Student: The target is a bacterial toxin-antitoxin system TumE family protein: MLILKLLSDADFIVSYEVHDYRQWDRGFYYNIRIVFIDSSMLIAREYIDEPQRDYSFHWQNSDNKLLKRWDNAPHYRELMTFPYHMHMESWVIESMVVSLEDVLTQIEGILKDKKS

The starting antibody Fv, with heavy (HC) and light (LC) chains each numbered sequentially, is: VH: QVQLPESGPRLVKPSETLSLTCSVSGESISSRDYLWTWIRQHPGKGLEWIGNINGRGFKLYSPSLKTRLTISIDTSKNQFYLRLNSATAADTAVYYCARLDFSPEGYIKQLGALDVWGQGTTVTVSS VL: DIVMTQSPLSLPVTPGEPASISCRSSQSLSESNINSSLDWYLQKPGQSPQLLIYLISNRASGVPDRFSGSGSGTYFTLKISRVEAEDVGVYYCMQLSIVSYTFGQGTKVEIK

A model of the two together, with the target as the first chain:
Amino acid sequence: MLILKLLSDADFIVSYEVHDYRQWDRGFYYNIRIVFIDSSMLIAREYIDEPQRDYSFHWQNSDNKLLKRWDNAPHYRELMTFPYHMHMESWVIESMVVSLEDVLTQIEGILKDKKS
Amino acid sequence: QVQLPESGPRLVKPSETLSLTCSVSGESISSRDYLWTWIRQHPGKGLEWIGNINGRGFKLYSPSLKTRLTISIDTSKNQFYLRLNSATAADTAVYYCARLDFSPEGYIKQLGALDVWGQGTTVTVSS
Amino acid sequence: DIVMTQSPLSLPVTPGEPASISCRSSQSLSESNINSSLDWYLQKPGQSPQLLIYLISNRASGVPDRFSGSGSGTYFTLKISRVEAEDVGVYYCMQLSIVSYTFGQGTKVEIK
């Protein structure tokens, strides 16, 4: 998956910012923030050291309140989450095998449904 | 044939804003196959990437310039622009616009390639 | 930040002879990471840079087959099998990633 092409083709994405990026012989790691047309943001982290893959995709609104989260490493939730009451009130957590493209497709659907 | 002439003031005073225009001819700036790129070359030194923009306003900026940098696009004029605030002598360079090509033919497996370049314009930041 | 280091910085050549330029990256370009790549550019005297090689080894349109690129990991090479007078100029390697594009310092190729 070509991340730059994926992001540049998406008409619901304004920009992205890279907070960390590492690469080595068997894989890579990124931590990026993707800004959407409604000013919401996805904090996307993915670690690949073949065959291992870990990810965390954290979607929040412009007030930093959680909208939705996808990850396969549940212990990272406590490192990235807001105060405890936010877990109960504003979000759905999915522990499924997903790609960044899958997450962006879901976000696109939600953003375009709000406009229609 | 695609051409990318750069234009703008050749002399900029320190602390003022450096502003340049790239006028694209021979193709639409709105194509999904391309990102439009600014690159500069300091006197006697190598090349430095500044940032990209596409027809929808998607942007990626060099981390070192991000806080002073604005890149914008006007699809009706087929132009994209560079603004660099708070100019210093270190911003003296030849500035190029270039096309980052993502077309499926040969670049599908990479982050694009800079396949078309403008002629370059020299900007001097001096009192 | 990924740093690209070229060698040599100056390369005097005799027409008809082979030439080789190396480029080293501070981080390994993994074959499994399609979100990173390495290109080569040529800036002839008084001209803008032009794309020569993309994705390590692919020649751009119109580039003669005497130019070839190779490499993996942290080490990459541009070879000219038989140098011609028109090949003079400054050669740059460039890595690209989702972070940034980083050029080497350039290798000046000139006729001796």
């Amino acid at each position: 998956m070509l991340i730059l092409k994926l992001l540049s083709d998406a008409d619901f994405i304004v920009s992205y910012e890279v907070h960390d990026y590492r690469q080595w012989d068997r894989g890579f790691y990124y931590n990026i923030r993707i800004v959407f047309i409604d000013s919401s943001m996805l904090i996307a982290r993915e670690y690949i050291d073949e065959p291992q893959r870990d990810y965390s995709f954290h979607w929040q609104n412009s007030d930093n309140k959680l909208l939705k989260r996808w990850d396969n490493a549940p212990h990272y939730r406590e490192l990235m989450t807001f105060p405890y009451h936010m877990h109960m009130e504003s979000w759905v957590i999915e522990s499924m095998v997903v790609s960044l493209e899958d997450v962006l497709t879901q976000i696109e659907g939600i953003l375009k449904d709000k406009k229609s | 044939q695609v051409q990318l002439p750069e234009s703008g003031p050749r002399l900029v005073k320190p602390s003022e804003t450096l502003s340049l225009t790239c006028s694209v001819s021979g193709e639409s700036i709105s194509s999904r196959d391309y990102l439009w790129t600014w690159i500069r070359q300091h006197p006697g030194k190598g090349l430095e990437w500044i940032g990209n923009i596409n027809g929808r306003g998607f942007k990626l900026y060099s981390p070192s310039l991000k806080t002073r940098l604005t890149i914008s696009i006007d699809t009706s004029k087929n132009q994209f622009y560079l603004r660099l605030n708070s100019a210093t002598a270190a911003d003296t360079a030849v500035y190029y616009c270039a096309r980052l090509d993502f077309s499926p033919e040969g670049y599908i497996k990479q982050l694009g390639a800079l396949d078309v370049w403008g002629q370059g314009t020299t900007v001097t930041v001096s009192s | 930040d990924i740093v690209m280091t070229q060698s040599p910085l100056s390369l005097p050549v005799t027409p008809g002879e082979p030439a080789s330029i190396s480029c080293r990256s501070s981080q390994s370009l993994s074959e499994s990471n399609i979100n990173s790549s390495l290109d080569w550019y040529l800036q002839k005297p008084g001209q803008s840079p032009q794309l020569l090689i993309y994705l390590i080894s692919n020649r751009a349109s119109g580039v003669p087959d005497r130019f070839s690129g190779s490499g993996s990991g942290t080490y990459f090479t541009l070879k000219i099998s038989r140098v011609e007078a028109e090949d003079v100029g400054v050669y740059y390697c460039m890595q690209l990633s989702i972070v940034s594009y980083t050029f080497g310092q350039g290798t000046k190729v000139e006729i001796k």

Tutor: Every structure and binding change here is a computational prediction, not a measurement.

Student: What does LC I98F do?

Tutor: It is predicted to strengthen binding and becomes the incumbent. In CDR-L3, Phe keeps Ile's contacts with target Ile3, Val18 and Tyr21 and its backbone hydrogen bond to Tyr16. It also reaches target Leu4 and Tyr30, probably burying more hydrophobic surface.

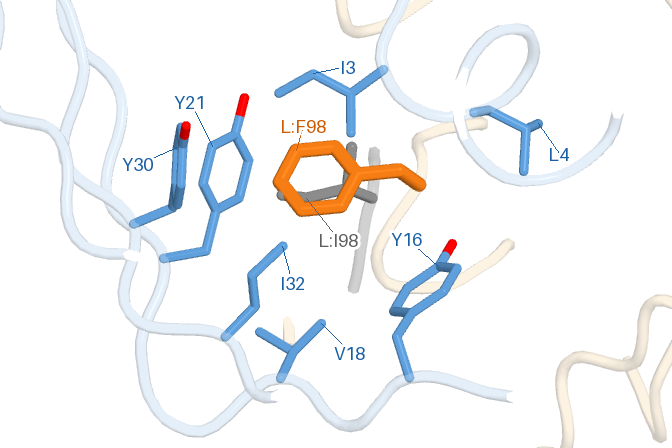
LC I98F (old side chain gray, new orange) among target Ile3, Leu4, Tyr21 and Tyr30 (blue). Each close-up shows one of several predicted models, with close polar atoms joined by dashes; the text counts only contacts that most of the models share.

Student: And HC R32F with LC N33D?

Tutor: The modelled interaction gets much weaker, with no reliable pose. HC Arg32 hydrogen-bonds to target Lys5 and forms a salt bridge with Asp9, while LC Asn33 lies against target Phe28. Removing one charge or introducing the other could be responsible.

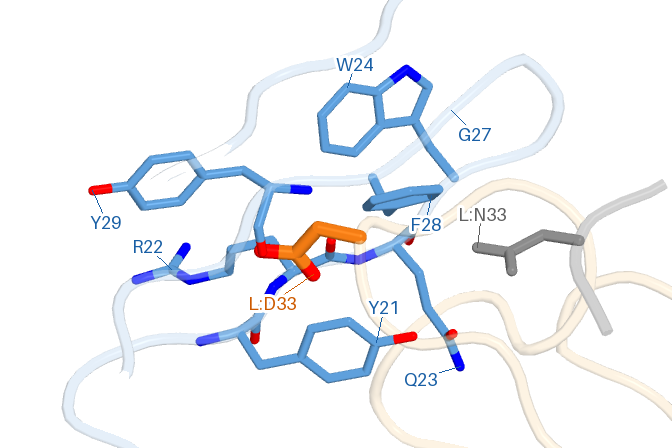
LC N33D, overlaid on the incumbent's pose, near target Tyr21 and Phe28.

Student: What about HC Q110I?

Tutor: It is predicted to diminish binding. In CDR-H3, Gln rests against target Leu2, which the shorter, branched Ile hardly reaches. The salt bridge to target Asp9 also disappears.

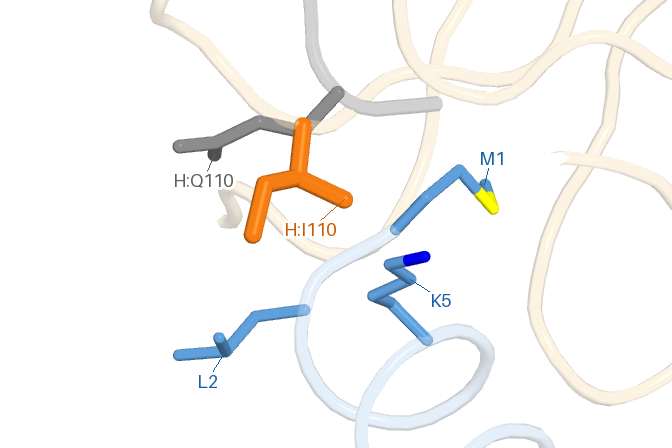
HC Q110I near target Met1, Leu2 and Lys5.

Student: HC G57K?

Tutor: This is predicted to weaken binding greatly. Gly in CDR-H2 only grazes target Val14, and the mutant cannot be placed confidently. Contacts don't explain it, though the loop may need glycine's small size or flexibility.

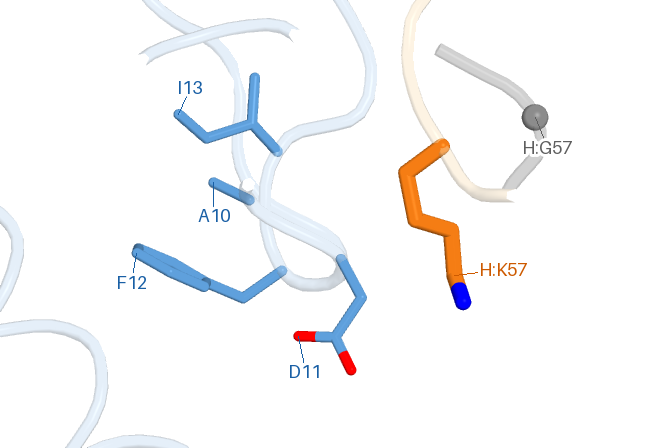
HC G57K, overlaid on the incumbent's pose, near target Asp11 and Ile13.

Student: How do HC L35F and LC Q27L fare?

Tutor: The modelled interaction gets weaker. HC Phe35 keeps target Leu4 and adds Ser8, but LC Leu27 trades a hydrogen bond to target Gln23's backbone for simple packing. HC Asn54 also loses its bond to target Ser8's backbone. The polar losses may outweigh the added packing.

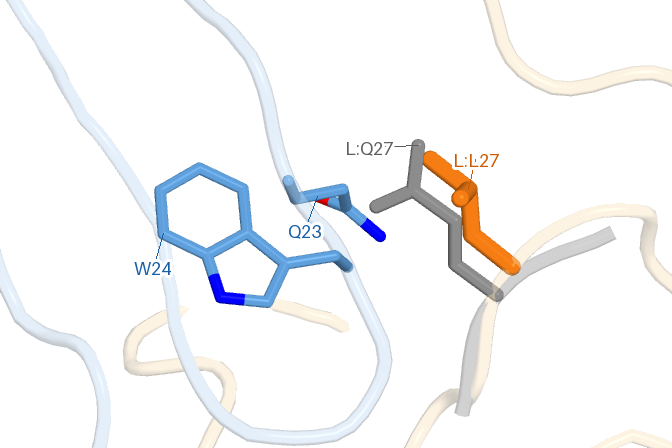
LC Q27L near target Gln23 and Trp24, with the incumbent overlaid on the mutant's pose.

Student: What of LC S28V, I34W and L96H together?

Tutor: They are predicted to diminish binding sharply, leaving no trustworthy pose. In the incumbent, LC Ser28 touches target Trp24 and hydrogen-bonds to Asp25, LC Ile34 covers target Met1 and Leu2, and LC Leu96 has no consistent contact. The lost hydroxyl or added bulk might hurt, but no edit is isolated.

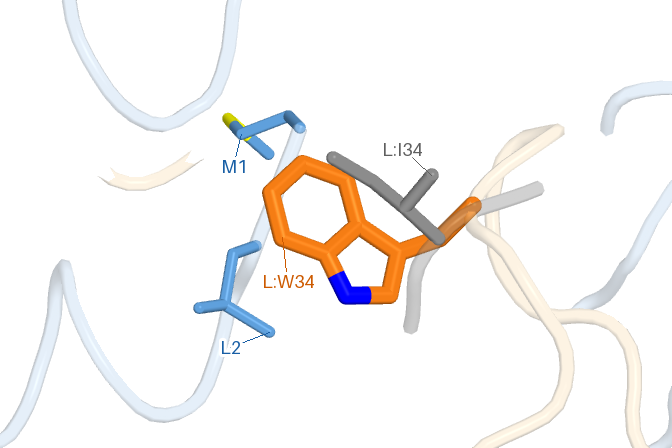
LC I34W, overlaid on the incumbent's pose, beside target Met1 and Leu2.

Student: And HC F58Y?

Tutor: It is predicted to weaken binding. This CDR-H2 Phe sits against target Leu4, Leu7, Ser8 and Tyr16. Tyr gains a hydrogen bond to target Tyr16 but loses Leu7, suggesting that a hydroxyl suits this largely hydrophobic patch poorly.

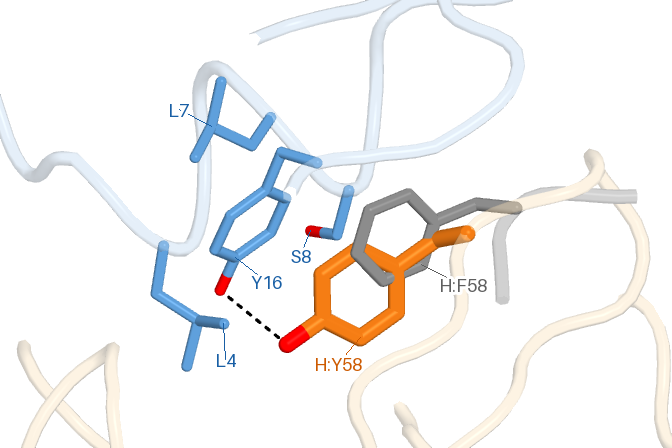
HC F58Y among target Leu4, Leu7, Ser8 and Tyr16.

Student: What about HC F58V?

Tutor: Again the modelled interaction gets weaker. Of Phe's partners, Val keeps only target Tyr16, so it is probably too short to span the patch.

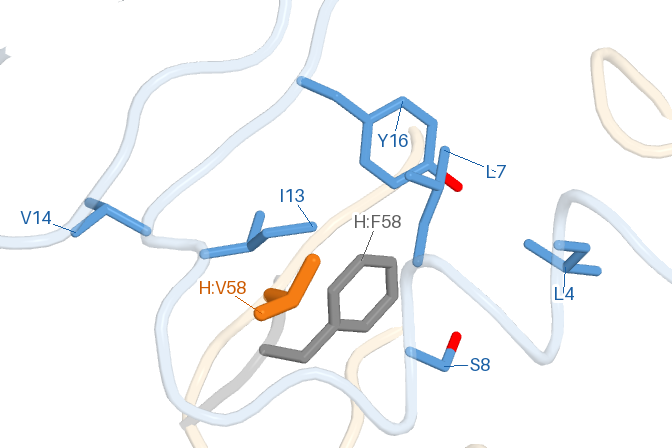
HC F58V near target Leu7 and Tyr16.

Student: Suppose HC R56K and F102L come with LC F98I?

Tutor: That mutant is predicted to diminish binding. HC Lys56 gains a salt bridge with target Asp11 but drops Arg's contact with Asp9. HC Leu102 only skims target Leu4 and Lys5, where Phe packs, and LC Ile98 gives up target Leu4 and Val18. Thinner packing overall may be the cause.

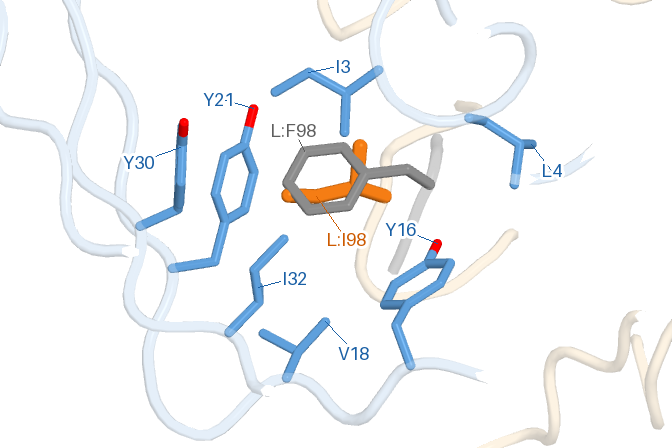
LC F98I among target Ile3, Leu4, Val18 and Tyr21.

Student: LC S32T?

Tutor: Predicted binding is about unchanged, so the incumbent stays. This CDR-L1 position swaps a faint contact with target Asp25 for one with Glu50. The salt bridge to target Asp9 vanishes here too, so its loss alone probably doesn't explain the earlier setbacks.

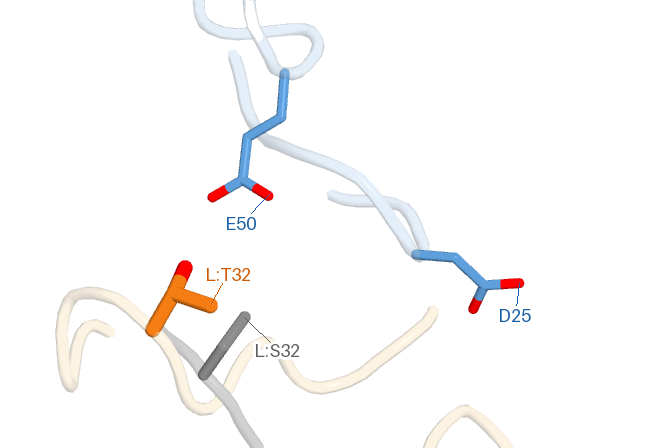
LC S32T near target Asp25 and Glu50.

Student: What does HC F58L do?

Tutor: It is predicted to boost binding and joins LC I98F in the incumbent. Leu keeps target Leu7 and Tyr16, releases Leu4 and Ser8, and gains Ser15, while HC Phe102 picks up target Ser8. Leu may fit better than either ring while retaining the reach that Val lacks.

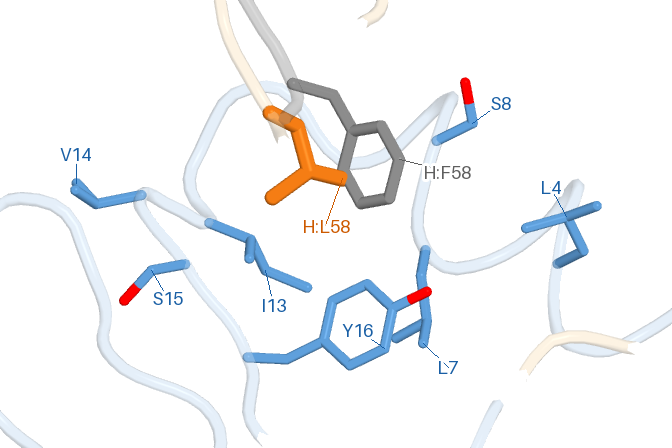
HC F58L among target Leu7, Ser15 and Tyr16.

Student: And LC Q27W, S30K and F98K?

Tutor: The modelled interaction gets far weaker, and the pose is uncertain. Before the edits, LC Gln27 hydrogen-bonds to target Gln23, and LC Ser30 brushes target Trp24, Asp25 and Gly27. LC Phe98 occupies a hydrophobic patch where a charge would plausibly be costly, though all three edits may contribute.

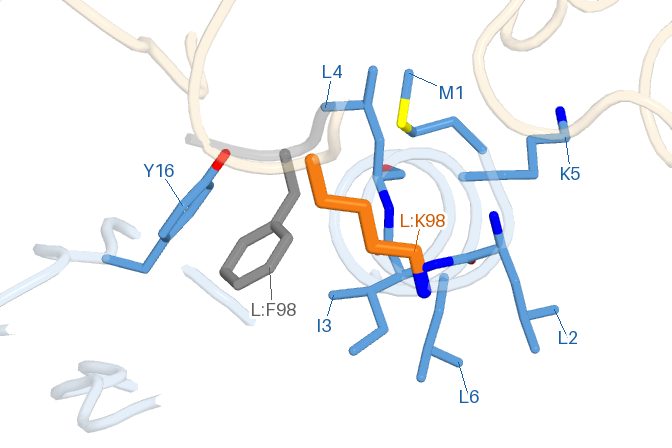
LC F98K, overlaid on the incumbent's pose, near target Ile3, Leu4 and Tyr16.

Student: HC L60I?

Tutor: Predicted binding holds about steady, and the edit is not kept. Both isomers lean on target Tyr16 from CDR-H2, so branching seems unimportant here.

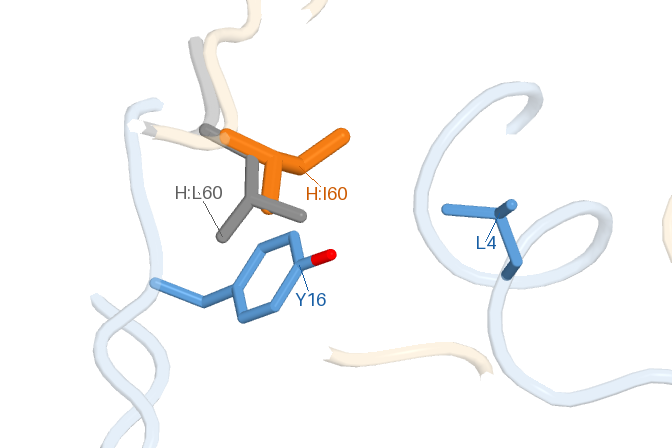
HC L60I near target Leu4 and Tyr16.

Student: How about HC F102I with LC S97N and F98I?

Tutor: Together they are predicted to strengthen binding, and all enter the incumbent. HC Ile102 keeps target Lys5 but loses Leu4 and Ser8. LC Asn97 settles against target Tyr21, which Ser scarcely meets. LC Ile98 retains most of Phe's packing, losing target Leu4 and the bond to Tyr16.

Elsewhere, HC Arg56 gains a hydrogen bond to target Leu7's backbone, and LC Gln95 replaces LC Ser36 in bonding to target Gln23. Since Phe beats Ile at LC 98 as a single edit, the gain probably depends on the accompanying changes.

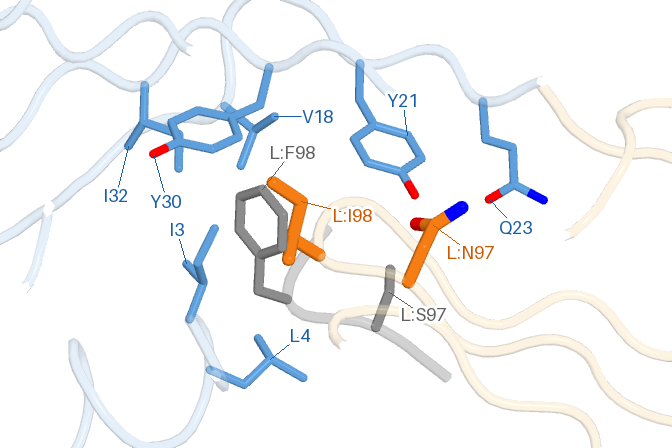
LC F98I and S97N among target Ile3, Tyr21, Gln23 and Tyr30.

Student: HC A113G?

Tutor: The modelled interaction stays much the same, and the incumbent stands. Neither residue makes lasting target contact from this CDR-H3 position.

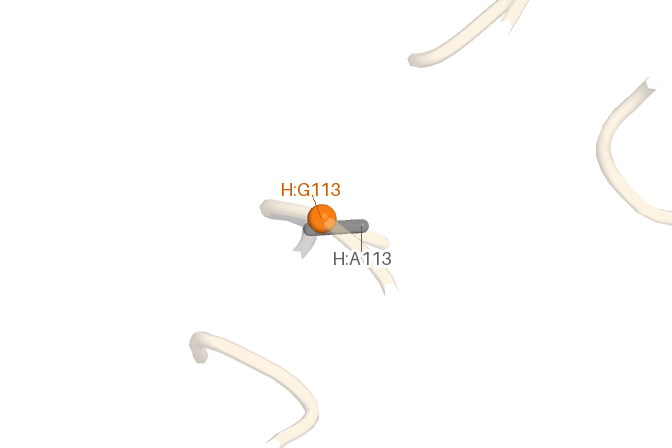
HC A113G, with no target residue close enough to draw.

Student: And LC A60Y with V99G?

Tutor: The pair is predicted to boost binding and is carried forward. LC position 60, in CDR-L2, has no stable target contact either way. LC Val99 touches target Val18 and Tyr21, whereas Gly barely reaches Val18. LC Ile98 regains target Leu4 and LC Ser36 its bond to target Gln23, while other CDR-L1 contacts disappear. Glycine might let CDR-L3 settle, but the contacts don't establish which edit helps.

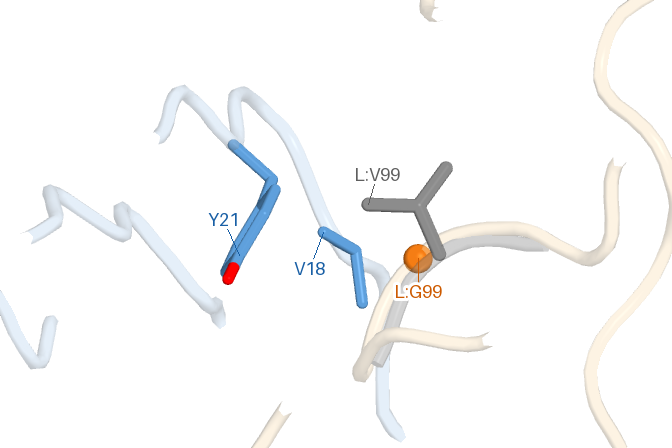
LC V99G beside target Val18 and Tyr21.

Student: Which design is best overall?

Tutor: The one carrying HC F58L and F102I with LC A60Y, S97N and V99G, and with LC 98 back to Ile. It is predicted to bind far more strongly than the start: VH: QVQLPESGPRLVKPSETLSLTCSVSGESISSRDYLWTWIRQHPGKGLEWIGNINGRGLKLYSPSLKTRLTISIDTSKNQFYLRLNSATAADTAVYYCARLDISPEGYIKQLGALDVWGQGTTVTVSS VL: DIVMTQSPLSLPVTPGEPASISCRSSQSLSESNINSSLDWYLQKPGQSPQLLIYLISNRYSGVPDRFSGSGSGTYFTLKISRVEAEDVGVYYCMQLNIGSYTFGQGTKVEIK

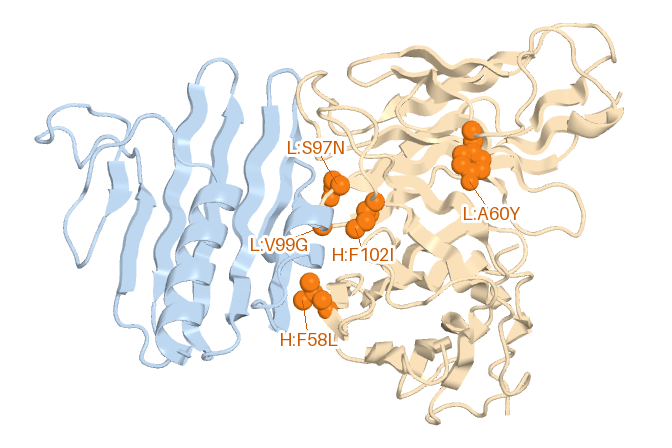
The final complex, target pale blue and binder pale orange, with side chains that differ from the start as orange spheres.

Student: So what does this target want from a binder?

Tutor: The predictions favor hydrophobic side chains of the right size: Ile or Phe at LC 98 against target Ile3, Leu4, Tyr21 and Tyr30, Leu at HC 58 against target Leu7 and Tyr16, and Leu or Ile at HC 60. HC Ile102, LC Asn97 and LC Gly99 are supported only in combinations.

Around these, they favor polar partners: HC Arg32 for target Lys5 and Asp9, HC Asn54 and Arg56 for the target backbone around Ser8, and LC Gln27, Ser28 and Ser36 for target Gln23 through Asp25. They disfavor Tyr or Val at HC 58, Lys at HC 57, Ile at HC 110 and, less certainly, charge at LC 98 or added bulk and charge in CDR-L1.